The target is a bacterial glycosidase.

Target sequence: MFRWGSFYYAIARAGVFLRSRDGVTPFVQGPRLFDEDPTLILRHLALYLQANDLWVYYSRIGDRPERILLSRIPLTPDWHKWRASSPVTVLQPETAYEGADVPVEASKPDEAPGRVQQLRDPGLFREGQRTYLLYSIAGESRIAIAELRPR

Starting binder sequence: QIEFKVIKVPELDFDFDKMEAQDSEEGRELRMLIKAYKKMKKMMKNLNPEEREIYQAQYNQVLNMIYRLVLEIIRKQNR

The two are predicted to dock like this:
Amino acid sequence: MFRWGSFYYAIARAGVFLRSRDGVTPFVQGPRLFDEDPTLILRHLALYLQANDLWVYYSRIGDRPERILLSRIPLTPDWHKWRASSPVTVLQPETAYEGADVPVEASKPDEAPGRVQQLRDPGLFREGQRTYLLYSIAGESRIAIAELRPR
Amino acid sequence: QIEFKVIKVPELDFDFDKMEAQDSEEGRELRMLIKAYKKMKKMMKNLNPEEREIYQAQYNQVLNMIYRLVLEIIRKQNR
Repeated sequence: MFRWGSFYYAIARAGVFLRSRDGVTPFVQGPRLFDEDPTLILRHLALYLQANDLWVYYSRIGDRPERILLSRIPLTPDWHKWRASSPVTVLQPETAYEGADVPVEASKPDEAPGRVQQLRDPGLFREGQRTYLLYSIAGESRIAIAELRPR
Repeated sequence: QIEFKVIKVPELDFDFDKMEAQDSEEGRELRMLIKAYKKMKKMMKNLNPEEREIYQAQYNQVLNMIYRLVLEIIRKQNR
């Protein structure tokens, strides 16, 4: 949940935005994140509000490989005009512990049965001035860590 | 347009079995969270799509709690 402008915002299942004026009254359902692509299937989202830009970290089921992406949404008072930018890859499999030695495959909705060349389910955490990105590897049995530093 | 330099920490990949075996308060708490996460994952597979959506937020929150605790454990080890 984040606060921006006159509302408290949350994101529900499948990327549907919700908002409330005071965070106490019932949230009103709004637009779906990535509504322009109904075939896009998400797993877990990490959101970070940077000034008026909402940063969305995610991975997509069906990507080859599934990997950690970043899109940005310039926030405006009319949330029906919110549009996420084209994704950039933040993390992709490159090391043996990320499965880079396994043949690449498009990911499936189900839990991976073992080692795969895929990264899933980002979590973003700020610790003082440092920013950490945690993500799932190895069929969701292991967690990897990266630090994001401004260039 | 913000650009990041990504620094992977290859010696800090976290193996659930390795950390679960640690005899500490943090290790015991992590073991409990991992058990809950695995149980919820199994339960979620047996739900129809409408039921699954009801519990999705709780499932996501357990994963975030695991991530937070893992980060705290690693931070204390590198103090």

All structures here are computed, so every effect on binding is a prediction, not a measurement.

## Candidate 1

Two swaps alter the starting binder, our first reference: phenylalanine 4 to methionine and arginine 68 to glutamine. Phe4, in the strand, rests against target Trp55, Leu148 and Arg149; Arg68, in helix 3, touches target Phe125 and pairs with Glu127.

The result is a large predicted loss. Met4 no longer reaches target Arg149, and neutral Gln68 gives up the salt bridge. Either change could be responsible.

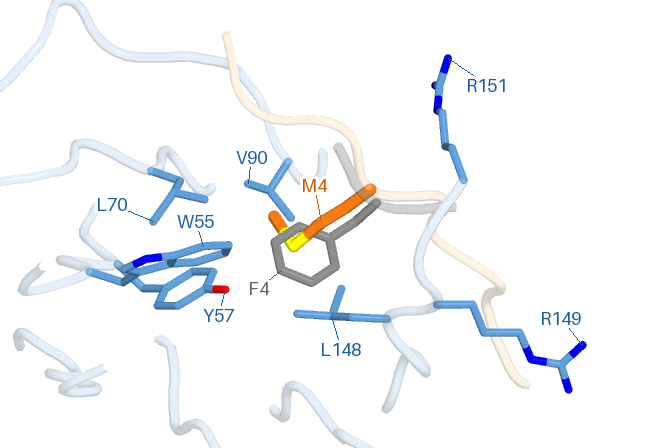
Phenylalanine 4 to methionine, with the old side chain gray, the new one orange, and target residues including Trp55, Leu148 and Arg149 blue. Each close-up shows one of several predicted models, with close polar atoms joined by dashes; the discussion ignores those that don't recur across predictions.

## Candidate 2

The swaps are isoleucine 7 to valine and tyrosine 67 to alanine. Strand residue Ile7 bonds to the backbone of target Glu147 and touches Arg149. Tyr67, in helix 3, hydrogen-bonds to target Asp121 and Ser136 amid extensive packing.

Predicted binding is about unchanged, and the reference stays. Val7 keeps its contacts, while Ala67 touches target Phe125 and Leu134. The binder shifts and its Tyr37 bonds to target Ser136, perhaps compensating for the missing ring.

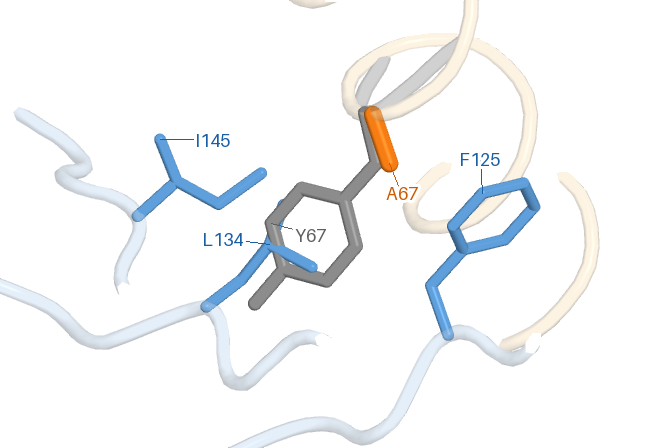
Tyrosine 67 to alanine near target Phe125 and Leu134, with the old binder overlaid on the new pose.

## Candidate 3

Tyrosine 67 to alanine returns with lysine 5 to threonine and asparagine 60 to glutamine. Lys5 pairs backbones with target Arg149, and Asn60, in helix 3, hydrogen-bonds to target His44.

A predicted gain makes this the reference. The binder shifts again, Thr5 retains the backbone bond, and the longer Gln60 reaches the backbone of target Leu124. That bond may stabilize the new position, though no swap is tested alone.

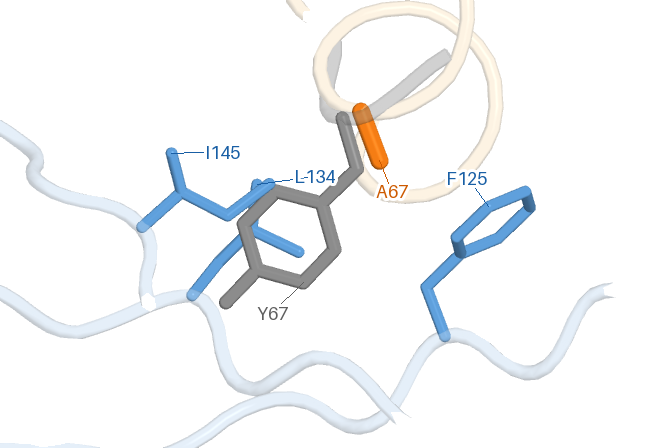
Tyrosine 67 to alanine beside target Phe125, Leu134 and Ile145, with the old binder overlaid on the new pose.

## Candidate 4

This candidate changes lysine 38 to phenylalanine, glutamate 50 to aspartate and leucine 71 to tyrosine. Lys38, in helix 2, bonds to target Ser141. In helix 3, Glu50 has no stable partner and Leu71 meets target Phe125 and Tyr132.

The predicted loss is large. Phe38 spreads over target Ser136 and Glu140 through Ile143 but loses the hydrogen bond, and Tyr71 leaves target Phe125 for Arg130. Bulky rings may suit these sites poorly.

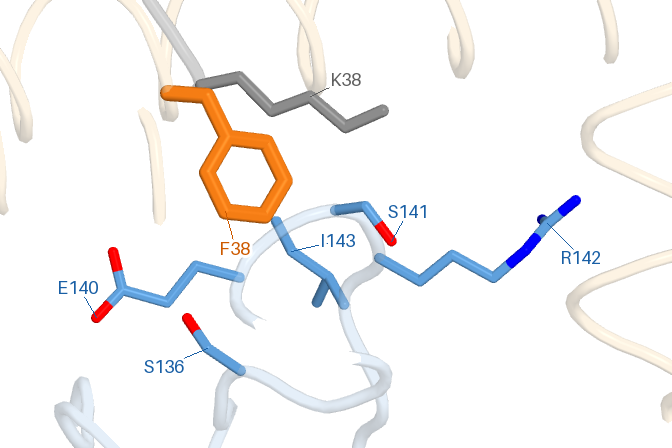
Lysine 38 to phenylalanine among target Ser136, Ser141 and Ile143.

## Candidate 5

Isoleucine 7 to valine is paired with aspartate 13 to valine. Ile7 lies along target Glu147 and Arg149, while loop residue Asp13 makes no lasting contact.

A large predicted loss follows. Val7 preserves the strand contacts, Val13 settles on target Tyr97 and Arg142, and binder Ile34 and Leu63 lose packing. The new loop contact may pull the helices out of place.

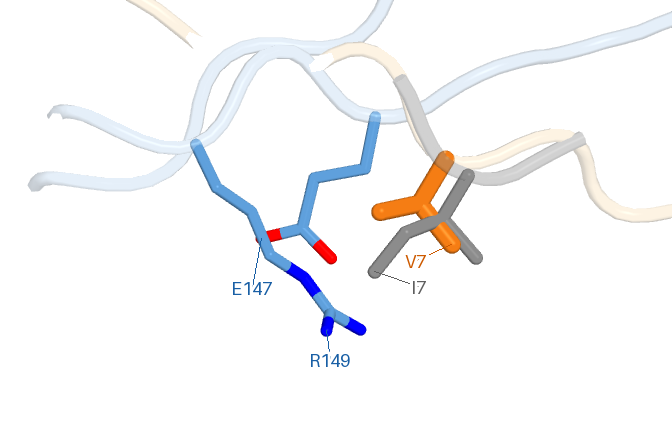
Isoleucine 7 to valine beside target Glu147 and Arg149.

## Candidate 6

Here the swaps are glutamate 3 to glutamine, valine 6 to isoleucine, glutamate 50 to arginine and leucine 63 to methionine. Glu3 contacts target Arg151, Val6 touches target Leu91 and Leu148, and Leu63 meets target Leu134; Glu50 is free.

Together they give a predicted loss. Gln3 retains only its backbone bond, Ile6 merely grazes its neighbors, and Met63 moves to target Gly123. Poorer packing seems to outweigh a new bond from Arg50 to target Phe27.

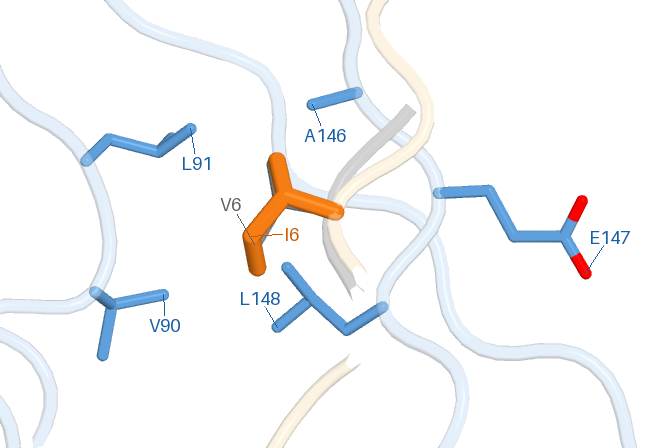
Valine 6 to isoleucine near target Val90, Leu91 and Leu148.

## Candidate 7

Helix 2 takes lysine 41 to arginine and lysine 45 to isoleucine; helix 3 takes proline 49 to glutamate and leucine 71 to glutamate. The lysines form salt bridges with target Asp121 and Glu140, respectively. Pro49 touches target Ala12, and Leu71 target Phe125 and Tyr132.

This brings a large predicted loss. The binder cannot be placed reliably, so no new contacts are available to explain it. Putting charge at hydrophobic position 71 is one plausible cost.

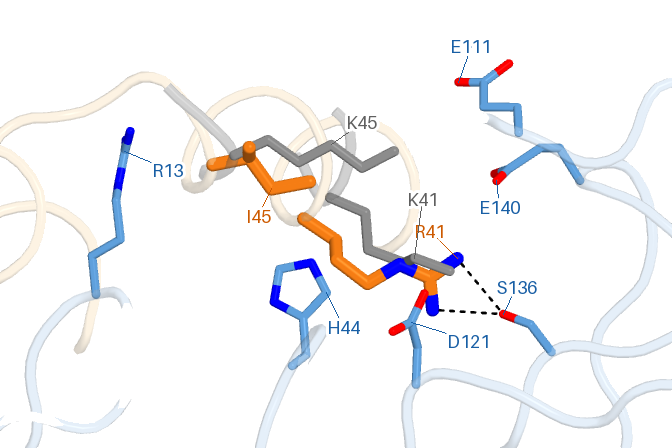
Lysine 41 to arginine and lysine 45 to isoleucine, with target Arg13, Asp121 and Glu140.

## Candidate 8

The swaps are isoleucine 2 to phenylalanine, lysine 45 to tyrosine and glutamate 53 to isoleucine. Ile2 touches target Trp55, Lys45 engages target Arg13 and Glu140, and Glu53, in helix 3, meets target Met1 and Ala10.

No clear gain or loss is predicted. Phe2 adds target Leu70 and Arg72, and Ile53 covers target Ala10, Leu18 and Phe27. Losing the binder's Lys45 salt bridge and Tyr37 hydrogen bond may offset this packing.

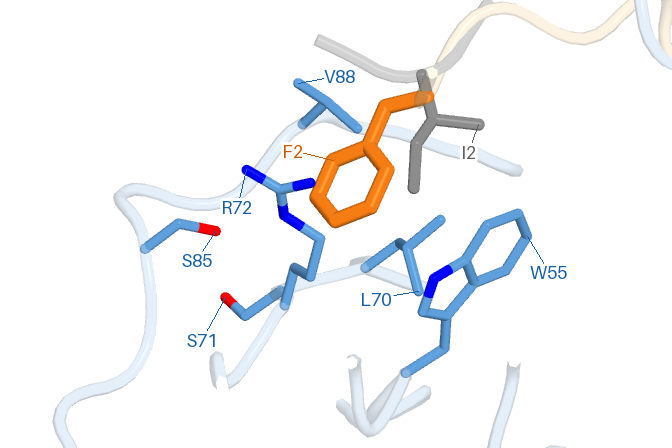
Isoleucine 2 to phenylalanine near target Trp55, Leu70 and Arg72.

## Candidate 9

This candidate combines lysine 45 to aspartate, glutamate 50 to lysine, alanine 67 to glycine and leucine 71 to valine. Lys45 pairs with target Glu140, Glu50 lacks a partner, and Ala67 and Leu71 share target Phe125.

The outcome is a predicted loss. Asp45 trades the salt bridge for a bond to target His44, and Lys50 remains free. Gly67 only brushes the surface and Val71 misses target Phe125, suggesting that both are too small.

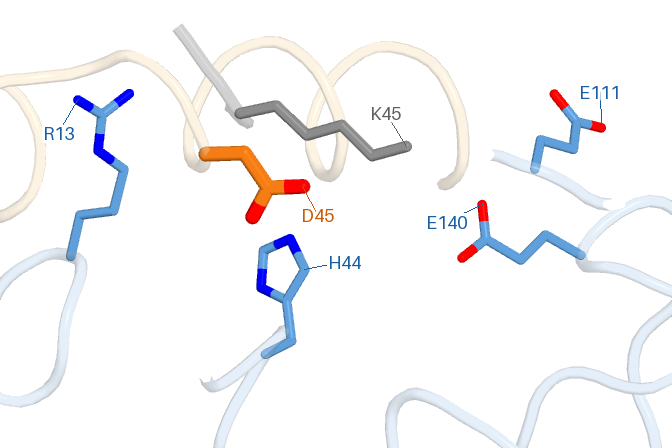
Lysine 45 to aspartate near target Arg13, His44 and Glu140.

## Candidate 10

Tyrosine 37 to methionine accompanies proline 49 to leucine and glutamate 50 to lysine. Tyr37, in helix 2, bonds to target Ser136 and touches Ile143. Pro49 meets target Ala12, and Glu50 is unengaged.

A loss is predicted. Leu49 finds target Leu18 and Phe27, Lys50 finds no partner, and Met37 keeps its packing without the hydrogen bond. The missing hydroxyl, or the loss of proline's rigidity, may be the cost.

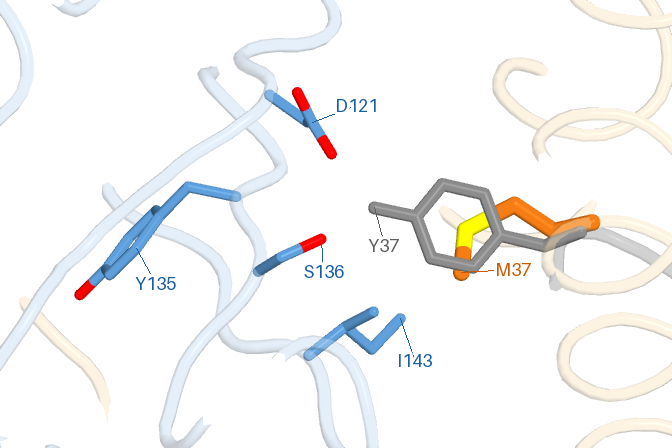
Tyrosine 37 to methionine beside target Ser136 and Ile143.

## Candidate 11

The swaps are tyrosine 37 to glutamate, lysine 41 to leucine, arginine 52 to glutamine and alanine 67 to phenylalanine. Tyr37 and Lys41 bond to target Ser136, with Lys41 also bridging to target Asp121. Arg52 contacts target Arg13 and His44, and Ala67 target Phe125 and Leu134.

They produce a large predicted loss. Glu37, Leu41 and Gln52 largely disengage, while Phe67 lies against target Gly123, Leu134 and Ile143. The ring apparently cannot replace the polar network.

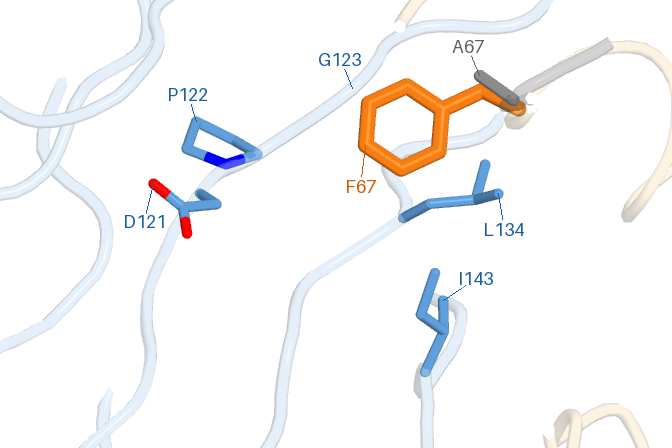
Alanine 67 to phenylalanine near target Gly123, Leu134 and Ile143, with the old binder overlaid on the new pose.

## Candidate 12

Proline 10 to asparagine and phenylalanine 16 to leucine, both in the loop, join lysine 41 to proline. Pro10 has no regular partner, Phe16 covers target Tyr97 and Ile143 through Ile145, and Lys41 holds target Asp121 and Ser136.

The set gives a predicted loss. Asn10 reaches target Ala144, Leu16 disengages, and Pro41 touches only target His44. Proline removes the salt bridge and may also distort helix 2.

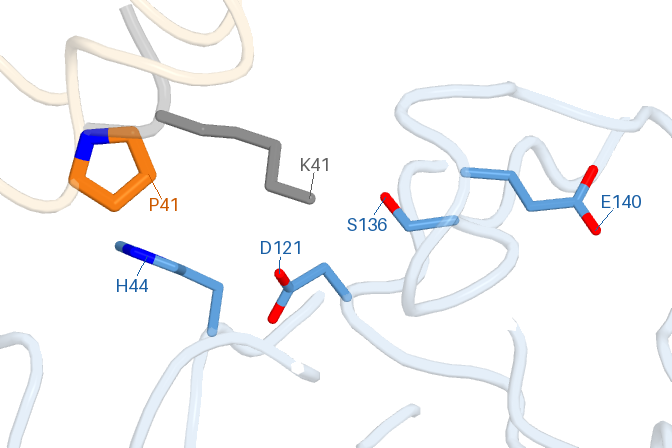
Lysine 41 to proline among target His44, Asp121 and Ser136.

## Candidate 13

The loop takes valine 9 to leucine and phenylalanine 16 to proline. Val9 touches target Ile145 and bonds to its backbone; Phe16 lies over target Tyr97 and Ile143 through Ile145.

The pair yields a predicted gain and enters the reference. Leu9 keeps its contacts and extends to target Tyr132. Pro16 disengages, but binder Glu11 and Asp15 now meet target Tyr97 and Arg142, respectively. Longer hydrophobic reach, a stiffer loop, or both may help.

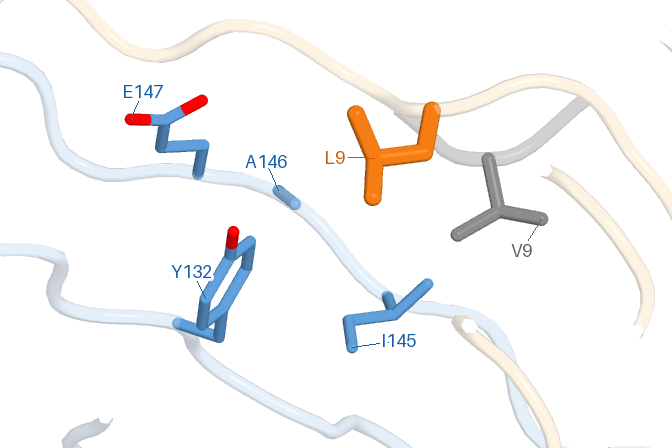
Valine 9 to leucine beside target Tyr132 and Ile145.

## Candidate 14

Phenylalanine 4 to tyrosine comes with asparagine 64 to phenylalanine. Phe4 nestles among target Trp55, Leu70, Val90 and Leu148 and bonds through its backbone to target Arg151. Asn64, in helix 3, touches target Phe125.

A large loss is predicted. Both new rings keep the packing partners, but the Arg151 bond disappears, as does the salt bridge from binder Glu3 to target Arg72. A hydroxyl may fit poorly in this hydrophobic site, though Phe64 could also contribute.

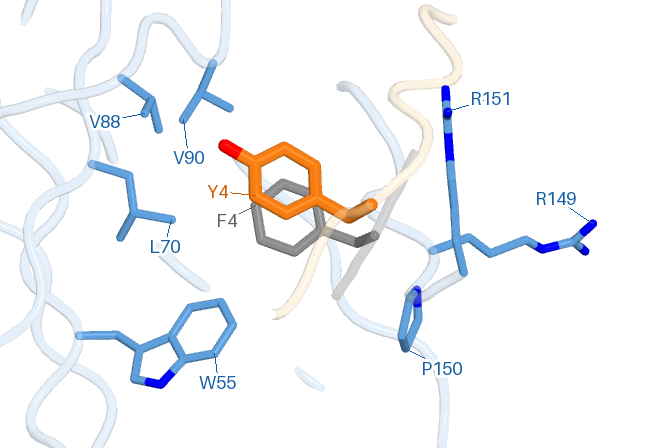
Phenylalanine 4 to tyrosine among target Trp55, Leu70, Val90 and Arg151.

## Candidate 15

The swaps are glutamate 11 to proline, isoleucine 34 to leucine, glutamate 53 to isoleucine and arginine 68 to lysine. The old residues touch target Tyr97, Ile143, Met1 and Phe125, respectively.

With a predicted gain, all four pass into the reference. Only Ile53 changes partners, covering target Ala10, Leu18 and Phe27. This nonpolar patch plausibly prefers isoleucine to a charge, but candidate 8 includes the same swap without a net gain, so the others may matter.

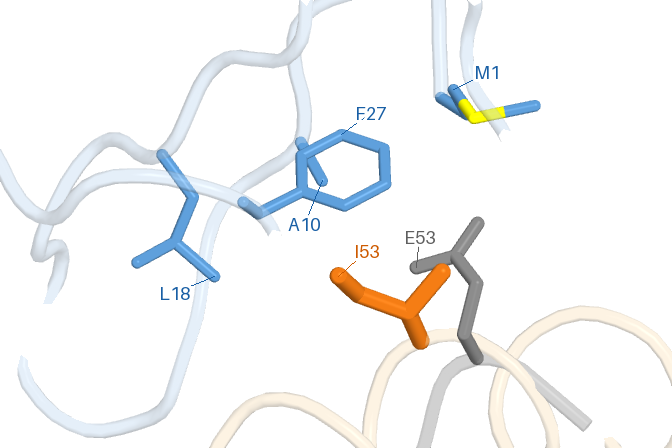
Glutamate 53 to isoleucine near target Ala10, Leu18 and Phe27.

## Candidate 16

Isoleucine 7 to valine joins lysine 8 to arginine and isoleucine 66 to lysine. Ile7 contacts target Glu147 and Arg149, Lys8 forms salt bridges with target Glu94 and Glu98, and Ile66, in helix 3, rests on target Leu134.

The result is a predicted loss. Val7 and Arg8 preserve the strand's interactions, whereas Lys66 moves to target Ile143. Placing a charge on this hydrophobic surface is a likely cause.

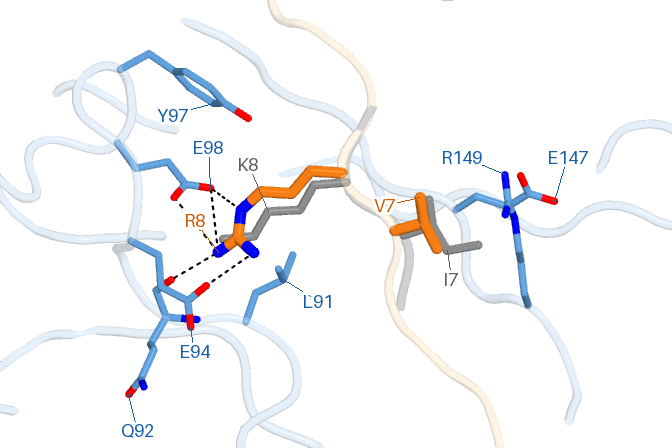
Lysine 8 to arginine and isoleucine 7 to valine, with target Glu94, Glu98, Glu147 and Arg149.

## Candidate 17

Helix 3 takes isoleucine 54 to phenylalanine and asparagine 64 to serine. Ile54 has no persistent contact, and Asn64 touches target Phe125.

Predicted binding stays roughly level. Phe54 remains unengaged and Ser64 still meets target Phe125, which suggests that a small polar side chain suffices there.

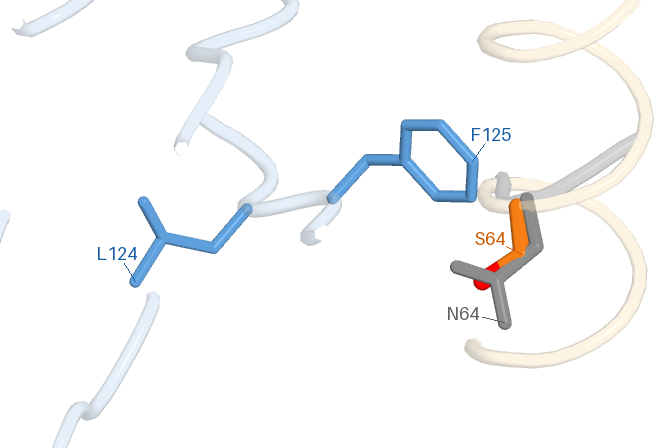
Asparagine 64 to serine beside target Leu124 and Phe125.

## Candidate 18

This candidate changes leucine 9 to methionine, proline 11 to phenylalanine, proline 49 to alanine and isoleucine 53 to methionine. Leu9 touches target Tyr132 and Ile145, Pro11 meets target Tyr97, and Pro49 and Ile53 share the patch around target Leu18.

The prediction shows little change. Met9 exchanges target Tyr132 for Ala146, Phe11 adds target Ile137 and Arg142, Ala49 loosens, and Met53 keeps the same partners. Added and lost packing may cancel.

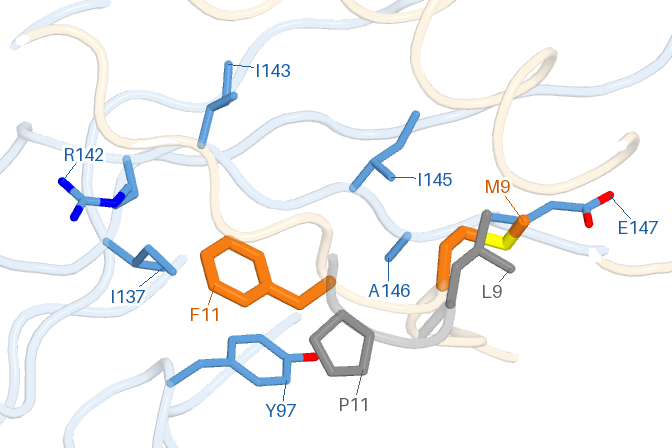
Leucine 9 to methionine and proline 11 to phenylalanine near target Tyr97, Arg142 and Ile145.

## Candidate 19

Isoleucine 7 to valine and aspartate 13 to valine are repeated on the current reference. Ile7 still contacts target Glu147 and Arg149, and Asp13 is free.

This time predicted binding is essentially unchanged. Val7 keeps its contacts, and Val13, unlike in candidate 5, does not settle on the target. The effect of the pair seems to depend on the surrounding sequence, perhaps the altered loop.

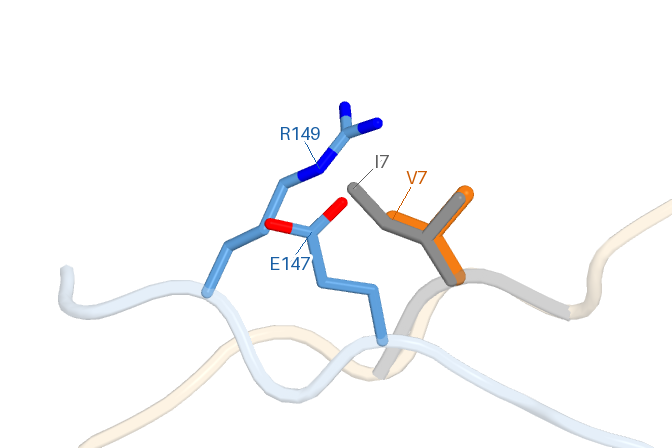
Isoleucine 7 to valine alongside target Glu147 and Arg149.

## The resulting design

Candidate 15 is the best overall, with a confidently modeled interface and a large predicted gain over the start. It carries the swaps of candidates 3, 13 and 15.

Final binder sequence: QIEFTVIKLPPLDFDPDKMEAQDSEEGRELRMLLKAYKKMKKMMKNLNPEERIIYQAQYQQVLNMIAKLVLEIIRKQNR

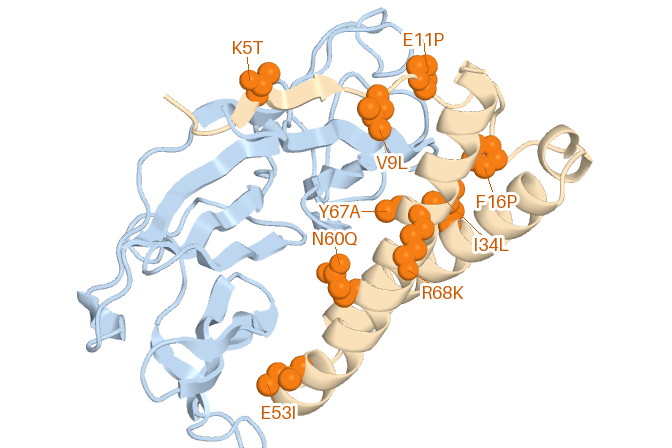
The final complex, with the target pale blue, the binder pale orange, and side chains that differ from the start as orange spheres.

The predictions favor a binder whose residues 3 to 9 pair backbones with the target from Ile145 to Arg151. Along this stretch they favor phenylalanine at 4 against target Trp55, valine at 6 against target Leu91, a positive charge at 8 for target Glu94 and Glu98, and leucine or methionine at 9.

On the helices, the favored polar residues are Lys41, facing target Asp121, and Gln60, reaching target Leu124. Nonpolar side chains suit position 53, by target Leu18 and Phe27, and positions 66 and 71, by target Leu134 and Phe125, with a small alanine at 67.

Because the swaps come in groups, these preferences remain inferences. The predictions argue against replacing binder Phe4 or Lys41, charging position 66 or 71, shrinking Ala67 and Leu71 together, and trading hydrogen bonds and salt bridges for hydrophobic bulk.